# Side-Chain Choices in a Minibinder Against GlcG

The target was protein GlcG from Marinobacterium, with this sequence: MSIAICDAGGHLLQFCRMDGAFVGSADIAMRKANTSAMFNAPSGVLGELVRKKALTGFELSNDGLMLFGGGLPIRIDGELIGAIGVSGGSAEQDVDVATEALEVLQ

The starting design was a 72-residue minibinder: SLFRFDPDPATGKVKVTLLRPLKANPNDPDDVARVAILMALRRAAEHAGPGKVGLPRERVEREYARKAALVQ

Predicted starting complex, target first:
Amino acid sequence: MSIAICDAGGHLLQFCRMDGAFVGSADIAMRKANTSAMFNAPSGVLGELVRKKALTGFELSNDGLMLFGGGLPIRIDGELIGAIGVSGGSAEQDVDVATEALEVLQ
Amino acid sequence: SLFRFDPDPATGKVKVTLLRPLKANPNDPDDVARVAILMALRRAAEHAGPGKVGLPRERVEREYARKAALVQ
């Protein structure tokens, strides 16, 4: 898996690609984090919205969005401070890893 | 070491346990990011398991521990 964490402006703060993870997972993890930071929402929820509202093409905005599970906003006391993005596992695994990472911060 | 790796006989997966508490300063985004990526690596290592890309369990555990130490 690849794991990316950015600040609220989308600037990368931490990144790791685990050995054996596809190189392409690195960019996807970073884009999931940026997507969640820019919209203050899970990347998977934004993808559901695109399908529900027939917003095909929305993913081309902002230099390309990743609109499937694995991106989560990081909030402290309701304030957006950054986001995490996880890629390289199943969609369920990526969301699970991102979710667990943030539970300790609560 | 920061992590302990324990096989779960019921599932065949490896449990990854933190050996000391990690606490983030919520007023420091860099510290939040550091704690968050360490906890993500812990859970990702549990998903990778002994079968990751045909690697033996000991090598997977060493790689995760090495990555976690770089974030310290």
């Amino acid at each position: 898996m690849s794991i990316a964490i950015c600040d609220a402006g989308g600037h990368l703060l931490q990144f790791c690609r685990m050995d054996g993870a596809f190189v392409g997972s690195a960019d996807i993890a970073m884009r999931k984090a940026n997507t969640s930071a820019m919209f203050n929402a899970p990347s998977g929820v934004l993808g559901e919205l695109v399908r529900k509202k027939a917003l095909t093409g929305f993913e081309l905005s902002n230099d390309g969005l990743m609109l499937f599970g694995g991106g989560l906003p990081i909030r402290i006391d309701g304030e957006l401070i950054g986001a995490i993005g996880v890629s390289g596992g199943s969609a369920e695994q990526d969301v699970d890893v991102a979710t667990e990472a943030l539970e300790v911060l609560q | 070491s920061l992590f302990r790796f324990d096989p779960d006989p019921a599932t065949g997966k490896v449990k990854v346990t933190l050996l000391r508490p990690l606490k983030a300063n919520p007023n420091d985004p860099d510290d939040v990011a550091r704690v968050a990526i360490l906890m993500a690596l812990r859970r990702a290592a549990e998903h990778a398991g002994p079968g990751k890309v045909g690697l033996p369990r000991e090598r997977v555990e060493r790689e995760y521990a090495r990555k976690a130490a770089l974030v310290q």

The site on the target combined a largely hydrophobic strand surface (Ile3, Ile5, Leu13, Phe15, Cys16, Ile81) with a helix bearing both nonpolar residues (Val97, Ala101, Val104, Leu105) and acidic ones (Asp96, Glu100). A loop holding Met18 and Asp19 lay at one edge. The binder's first helix made most of the contacts, while its second helix reached toward that loop.

All structures and binding effects described here came from computation, with no experimental measurement. Each round introduced one or two mutations into the incumbent, the best binder so far, and compared the result with it.

## Round 1: Ala40Asp + Val71Thr

Predicted binding was far weaker, and the variant could not be placed on the target with confidence. Binder Ala40, in the first helix, had rested against target Ile3, whereas Val71, in the second, had only grazed target Gln14. Aspartate probably fitted poorly, being both larger than alanine and costly to bury away from water, although the two mutations were not separated.

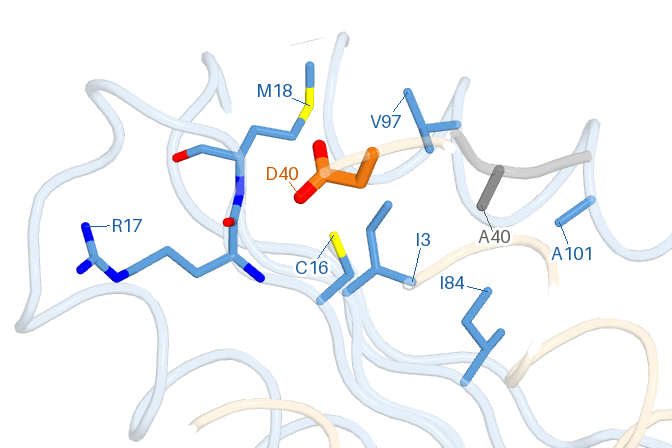
Ala40Asp, overlaid on the earlier pose near target Ile3, Met18 and Val97, with the old side chain gray, the new one orange and target residues blue. Each close-up shows one of several predicted models, with close polar atoms joined by dashes; the text follows the consensus of the predictions, so the two can differ.

## Round 2: Ala33Ser

Computed binding went down. Binder Ala33 had packed against target Ile5, Leu13 and Gln14. Serine kept the first two contacts and formed a hydrogen bond to Gln14, while binder Glu63 gained a contact with target Arg17. The new bond apparently did not repay the cost of putting a hydroxyl in a snug, mostly nonpolar spot.

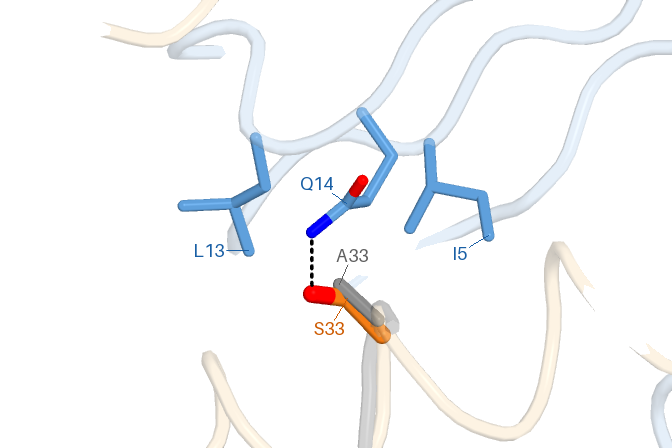
Ala33Ser beside target Ile5, Leu13 and Gln14.

## Round 3: Met39Ala + Arg43Ile

This pair brought a predicted loss. Alanine at 39 still touched target Ala101 and Val104, as methionine had. Isoleucine at 43 kept the packing on target Val97 and Glu100 but could not replace arginine's salt bridge to Asp96. Binder Arg42 also lost its bridge to Glu100. Leaving both acids without these partners was a plausible cause, though the shorter side chain at 39 may have contributed.

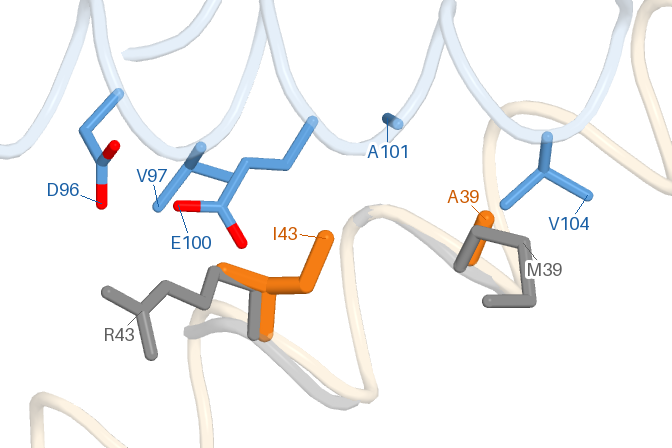
Met39Ala and Arg43Ile with target Asp96, Val97, Glu100, Ala101 and Val104.

## Round 4: Ala48Tyr + Lys52Met

The variant scored far below the incumbent in predicted binding, and no reliable binding mode emerged. Neither binder Ala48, late in the first helix, nor Lys52, in the following loop, had touched the target consistently, so the contacts offered no explanation. The bulky tyrosine ring might have crowded the interface or disturbed the binder's own fold.

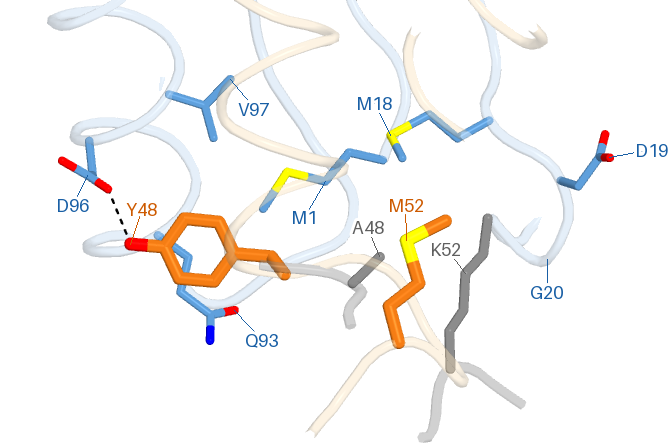
Ala48Tyr and Lys52Met, with target residues including Met1, Met18, Asp19 and Gln93.

## Round 5: Asp30Ala + Ala40Leu

A large predicted loss followed, again without a trustworthy pose. Binder Asp30 had only brushed target Leu13, while Ala40 had packed on Ile3. Leucine matched that neighbor's hydrophobic character, so its size was the likelier problem. Together with round 1, this suggested that position 40 had little room beyond a methyl group, although each test included a second mutation.

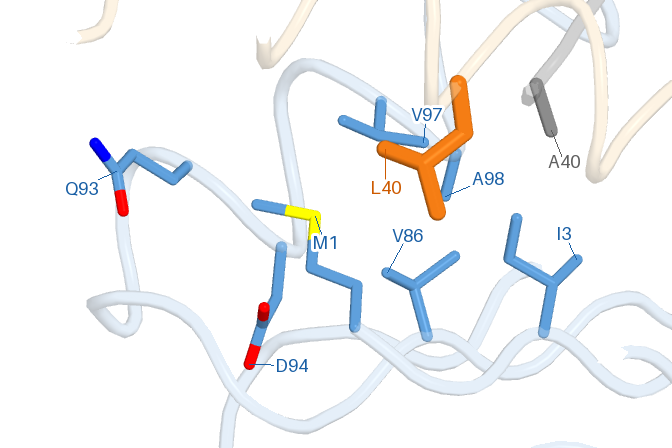
Ala40Leu, overlaid on the earlier pose among target residues including Ile3, Val86 and Val97.

## Round 6: Ala33Met + Arg34Ile

Predicted binding was weaker. Methionine at 33 kept target Ile5 and Leu13 but exchanged Gln14 for Ile81, and position 34 remained in marginal contact with Gln14. The binder shifted, bringing its Val32 onto target Ile76 and drawing its Glu63 away from the like-charged Asp19. Methionine may have forced that movement. Read alongside round 2, the result hinted that position 33 suited a side chain both small and nonpolar.

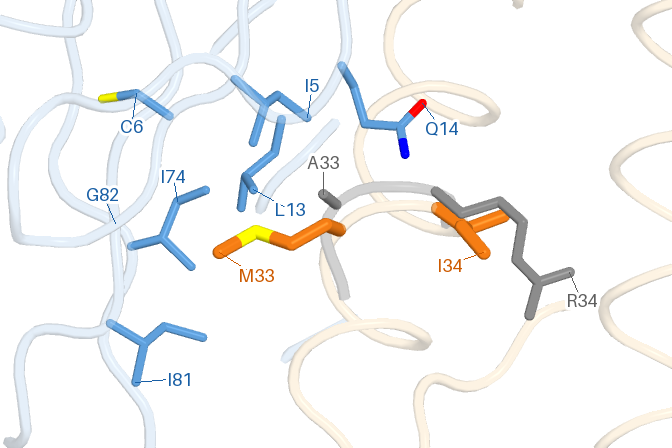
Ala33Met and Arg34Ile near target Ile5, Leu13, Gln14 and Ile81.

## Round 7: Ile37Leu + His47Phe

Computed binding was essentially unchanged, and the incumbent stayed. Leucine at 37 retained target Ile3, Ile5 and Gln14 but lost Phe15. Phenylalanine at 47 gave up histidine's hydrogen bond to target Asp96 and instead packed on Asp96 and Val97, as well as Met1 and Gln93. Either both swaps were tolerated or their effects cancelled.

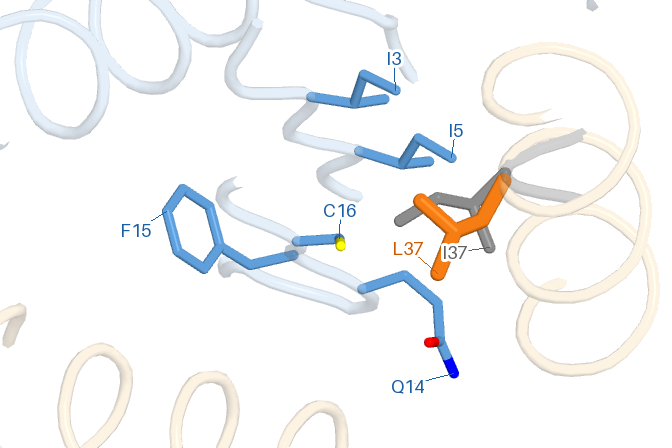
Ile37Leu with target Ile3, Ile5, Gln14, Phe15 and Cys16.

## Round 8: Ala36Val

Predicted binding was stronger, and this variant became the incumbent. Binder Ala36, in the first helix, had barely reached target Ile5, Ala101 and Leu105. Valine packed against Ile5, Leu102 and Leu105. Its two extra methyl groups probably filled a hydrophobic gap between the target's strand and helix. Because this was a single mutation, the gain could be assigned to it.

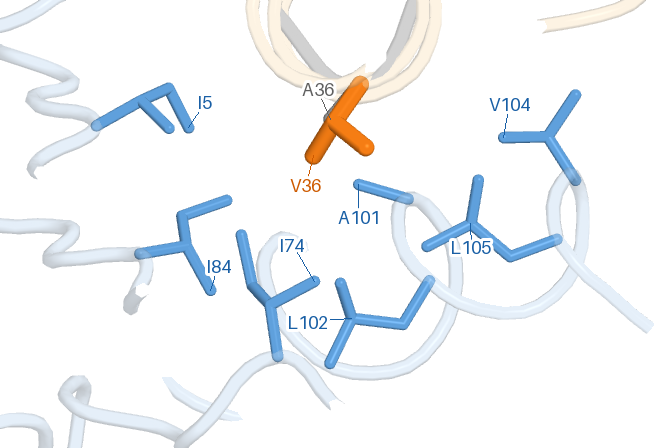
Ala36Val among target residues including Ile5, Ala101, Leu102 and Leu105.

## Round 9: Ala48Ile

The variant scored level with the incumbent in predicted binding and was not kept. Isoleucine turned alanine's glancing contact with target Met18 into real packing, but binder Ile37 lost its contact with target Ile5. A gain at the edge may have been offset by looser packing in the center.

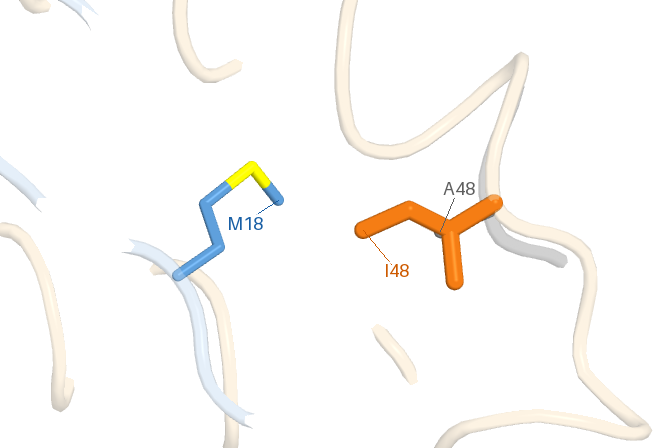
Ala48Ile next to target Met18.

## Round 10: Lys52Leu + Arg57Leu

Computed binding fell. Neither position, one in a binder loop and one in the second helix, made a lasting target contact before or after, so the contacts did not explain the drop. Removing two positive charges might have reduced attraction to the target's acidic residues or unsettled the binder itself.

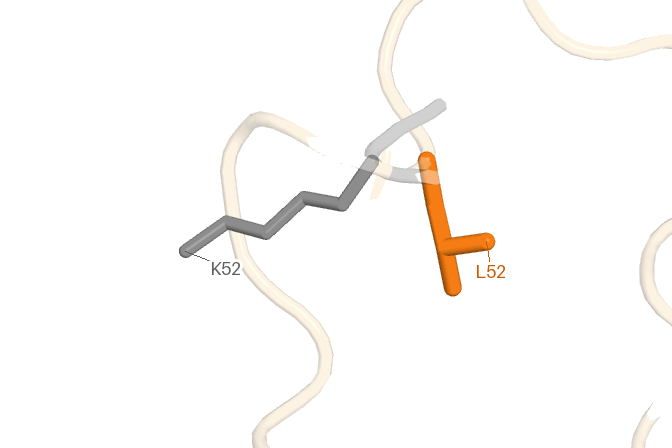
Lys52Leu, with no target residue close enough to be drawn.

## Round 11: Lys67Gln

The result was a predicted loss. Binder Lys67, in the second helix, had packed on target Cys16, whereas glutamine merely skimmed Gln14. Lysine offers a long hydrocarbon stem with a positive tip, and the shorter, neutral glutamine apparently could not hold the same place near the target's loop.

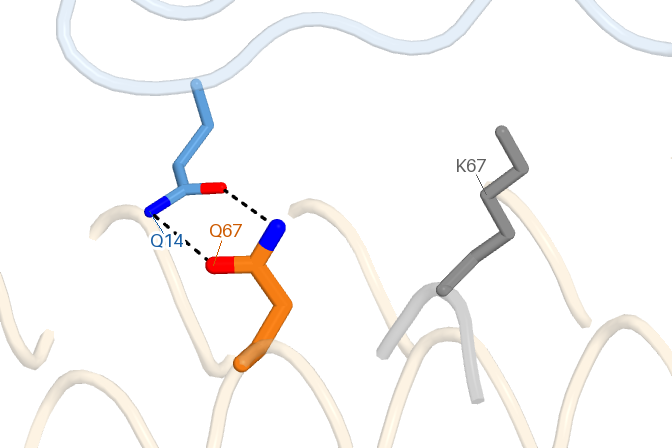
Lys67Gln near target Gln14, with the old binder overlaid on the new pose.

## Round 12: Ile37Met + Met39Gln

The pair scored below the incumbent in predicted binding. Methionine at 37 kept isoleucine's contacts with target Ile3, Ile5, Gln14 and Phe15 and added Cys16. Glutamine at 39 still packed on target Ala101 and Val104. Elsewhere, binder Val60 gained target Phe15, and binder Ala44 lost target Met1. These modest changes gave no clear reason for the decline.

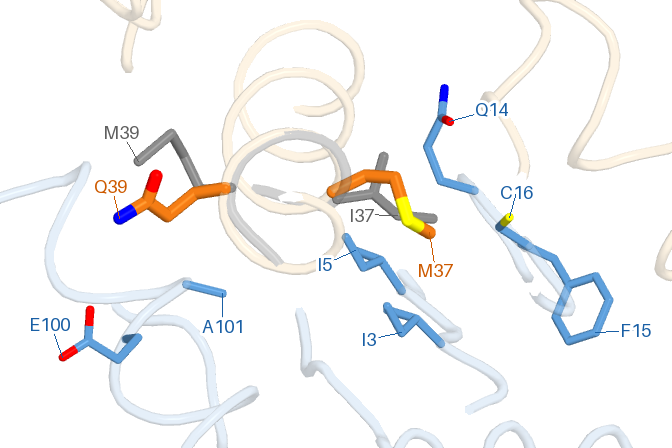
Ile37Met and Met39Gln with target residues including Ile3, Phe15, Cys16 and Ala101.

## Round 13: Val35Phe + Lys67His

Computed binding dropped sharply. Phenylalanine at 35 added target Leu105 to valine's contact with Val104, but histidine at 67 left Cys16 and found no steady partner. Binder Arg42 lost its salt bridge to target Glu100, and binder Ala44 came off Met1. Losing lysine probably hurt, as in round 11, and the large ring at 35 may also have disturbed the first helix's seating.

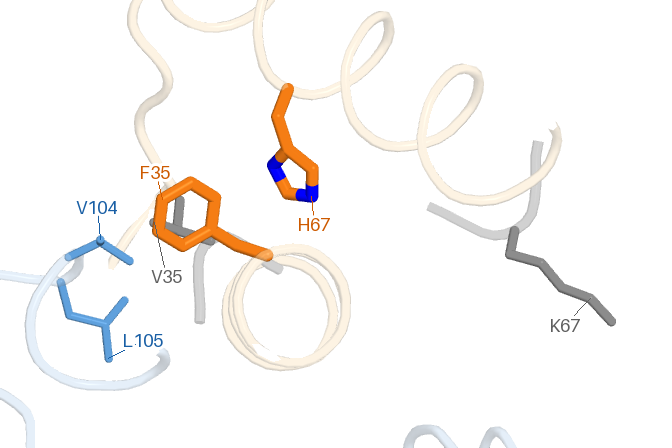
Val35Phe and Lys67His with target Val104 and Leu105, the old binder overlaid on the new pose.

## Round 14: Arg43Met + Lys67Trp

Predicted binding was much weaker. Methionine at 43 preserved the packing on target Val97 and Glu100 but lost the salt bridge to Asp96. Tryptophan at 67 packed on target Cys16, as lysine had. Binder Arg42 again lost its bridge to Glu100, and binder His47 came away from target Met1 and Gln93. Since both mutated positions kept nonpolar contacts, the missing positive charges were the likely problem, though their shares could not be separated.

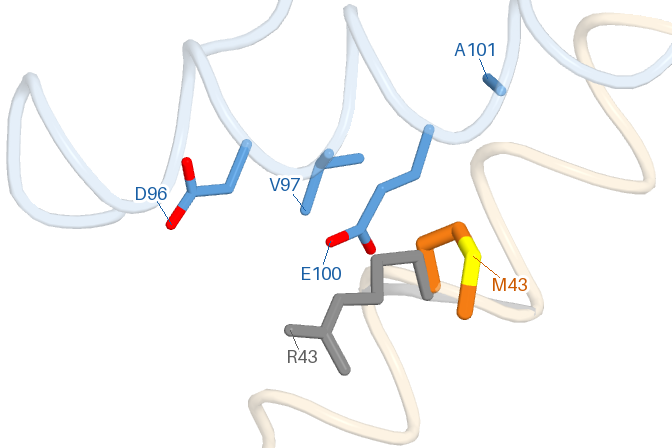
Arg43Met facing target Asp96, Val97, Glu100 and Ala101.

## Round 15: Arg34His + Arg66Lys

Computed binding declined. Position 34 lightly touched target Gln14 with either side chain. Binder Arg66 had only just reached target Asp19 in this incumbent, and lysine made no consistent contact. Binder Ala44 also lost target Met1. Arginine's longer reach may have mattered, but such faint contacts explained little.

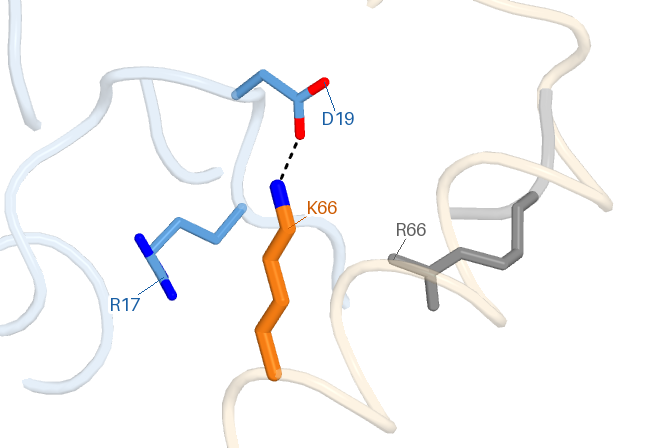
Arg66Lys near target Arg17 and Asp19, with the old binder overlaid on the new pose.

## Round 16: Ile37Met + Ala44Ser

This pair produced a predicted gain and became the incumbent, with Val36 retained. Flexible methionine again extended position 37's contacts to target Cys16. Serine at 44 kept target Val97 but gave up Met1 and Met18, while binder Lys67 gained packing on Met18. Met37 had also appeared in the losing pair of round 12, so its extra contact did not guarantee a gain. Ser44, or the combination, may have let the second helix settle closer to the target's loop.

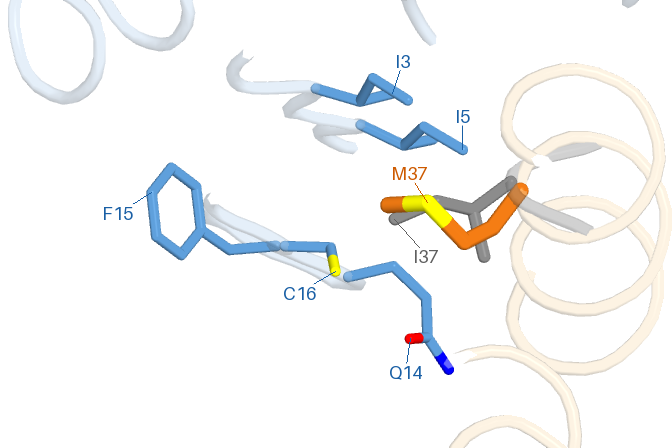
Ile37Met against target Ile3, Ile5, Gln14, Phe15 and Cys16.

## Round 17: Met39Gln + Gly49Ala

Computed binding went up, and both mutations entered the incumbent. Glutamine at 39 kept methionine's contacts with target Ala101 and Val104, loop position 49 stayed clear of the target, and binder His47 lost target Met1. The contacts did not account for the gain. Alanine might have steadied the loop, since it permits fewer backbone conformations than glycine. Notably, Met37 and Gln39, unfavorable together in round 12, now belonged to an improved design that also held Ser44 and Ala49.

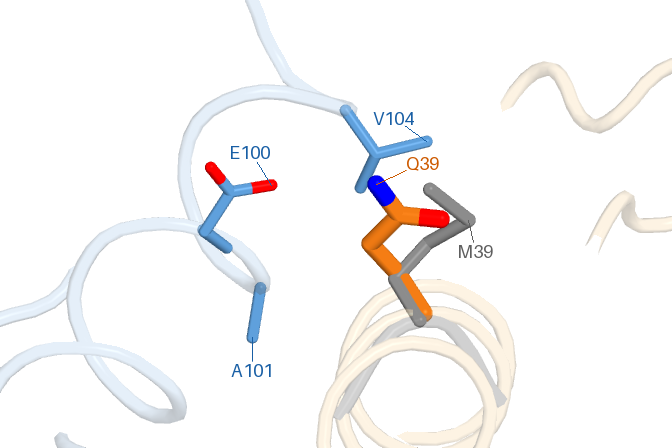
Met39Gln beside target Glu100, Ala101 and Val104.

## Round 18: Glu61Ala + Lys67Gln

The variant scored far below the incumbent in predicted binding. Position 61, in the second helix, had no steady target contact in either form. Binder Lys67 had packed on target Cys16 and Met18, hydrogen-bonded to the Arg17 backbone and formed a salt bridge with Asp19. Glutamine kept only Met18.

Binder Glu63 also lost a hydrogen bond to the Asp19 backbone, and binder Ala33 lost target Gln14. New contacts from binder Leu22 to target Val104 and binder His47 to target Met1 did not compensate. Breaking the network around lysine was the most likely cause.

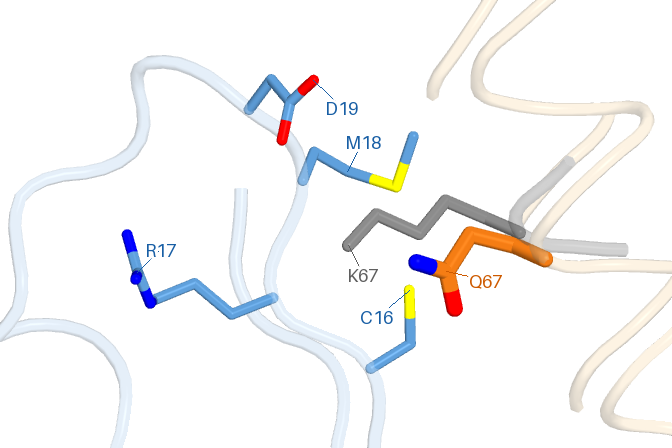
Lys67Gln with target Cys16, Arg17, Met18 and Asp19.

## Round 19: Arg4Glu + Glu61Ala

Predicted binding held about steady, and the incumbent remained. Neither position 4, in the binder's first strand, nor position 61 engaged the target consistently before or after. Unless the two effects cancelled, Glu61Ala was close to neutral, which pointed further to Lys67Gln as the source of the loss in round 18.

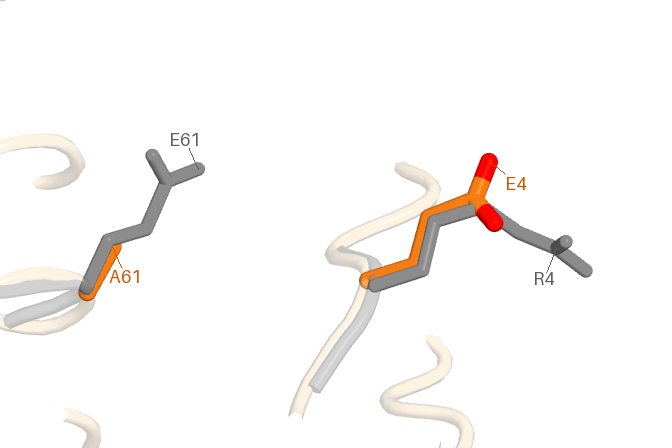
Arg4Glu and Glu61Ala, with no target residue close enough to be drawn.

## The final design

The best design came from round 17 and carried Ala36Val + Ile37Met + Met39Gln + Ala44Ser + Gly49Ala. Its predicted binding was far stronger than the starting design's, and its interface was modelled with confidence.

Its sequence was: SLFRFDPDPATGKVKVTLLRPLKANPNDPDDVARVVMLQALRRSAEHAAPGKVGLPRERVEREYARKAALVQ

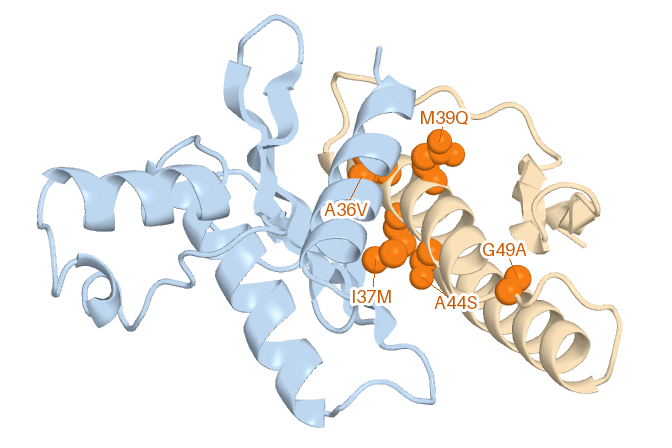
The final complex, with the target pale blue, the binder pale orange and side chains that differ from the start as orange spheres.

## What this target wants from a binder

The predictions favored a first helix whose side chains matched the space available on the target's hydrophobic surface. Binder Val36 filled in against target Ile5, Leu102 and Leu105, supported by binder Val32 and Val35. Position 37 took a sizeable nonpolar residue, finally methionine, across the target's strands. Alanine was favored at 33 and apparently at 40, while Gln39 and Ser44 were accommodated in combination with other mutations.

Around that core, the predictions favored positive side chains facing the target's acids: binder Arg42 with Glu100, Arg43 with Asp96, and Arg66 and Lys67 with Asp19. Lys67 was the best supported, since its stem packed, its tip made polar contacts, and every variant replacing it had weaker predicted binding.

The changes to avoid, on these predictions, were added bulk or polarity at 33 and 40, uncharged replacements at 43 and 67, and probably a large ring at 48. Extra contacts alone were a poor guide, and several variants lost predicted binding through mutations that never steadily touched the target.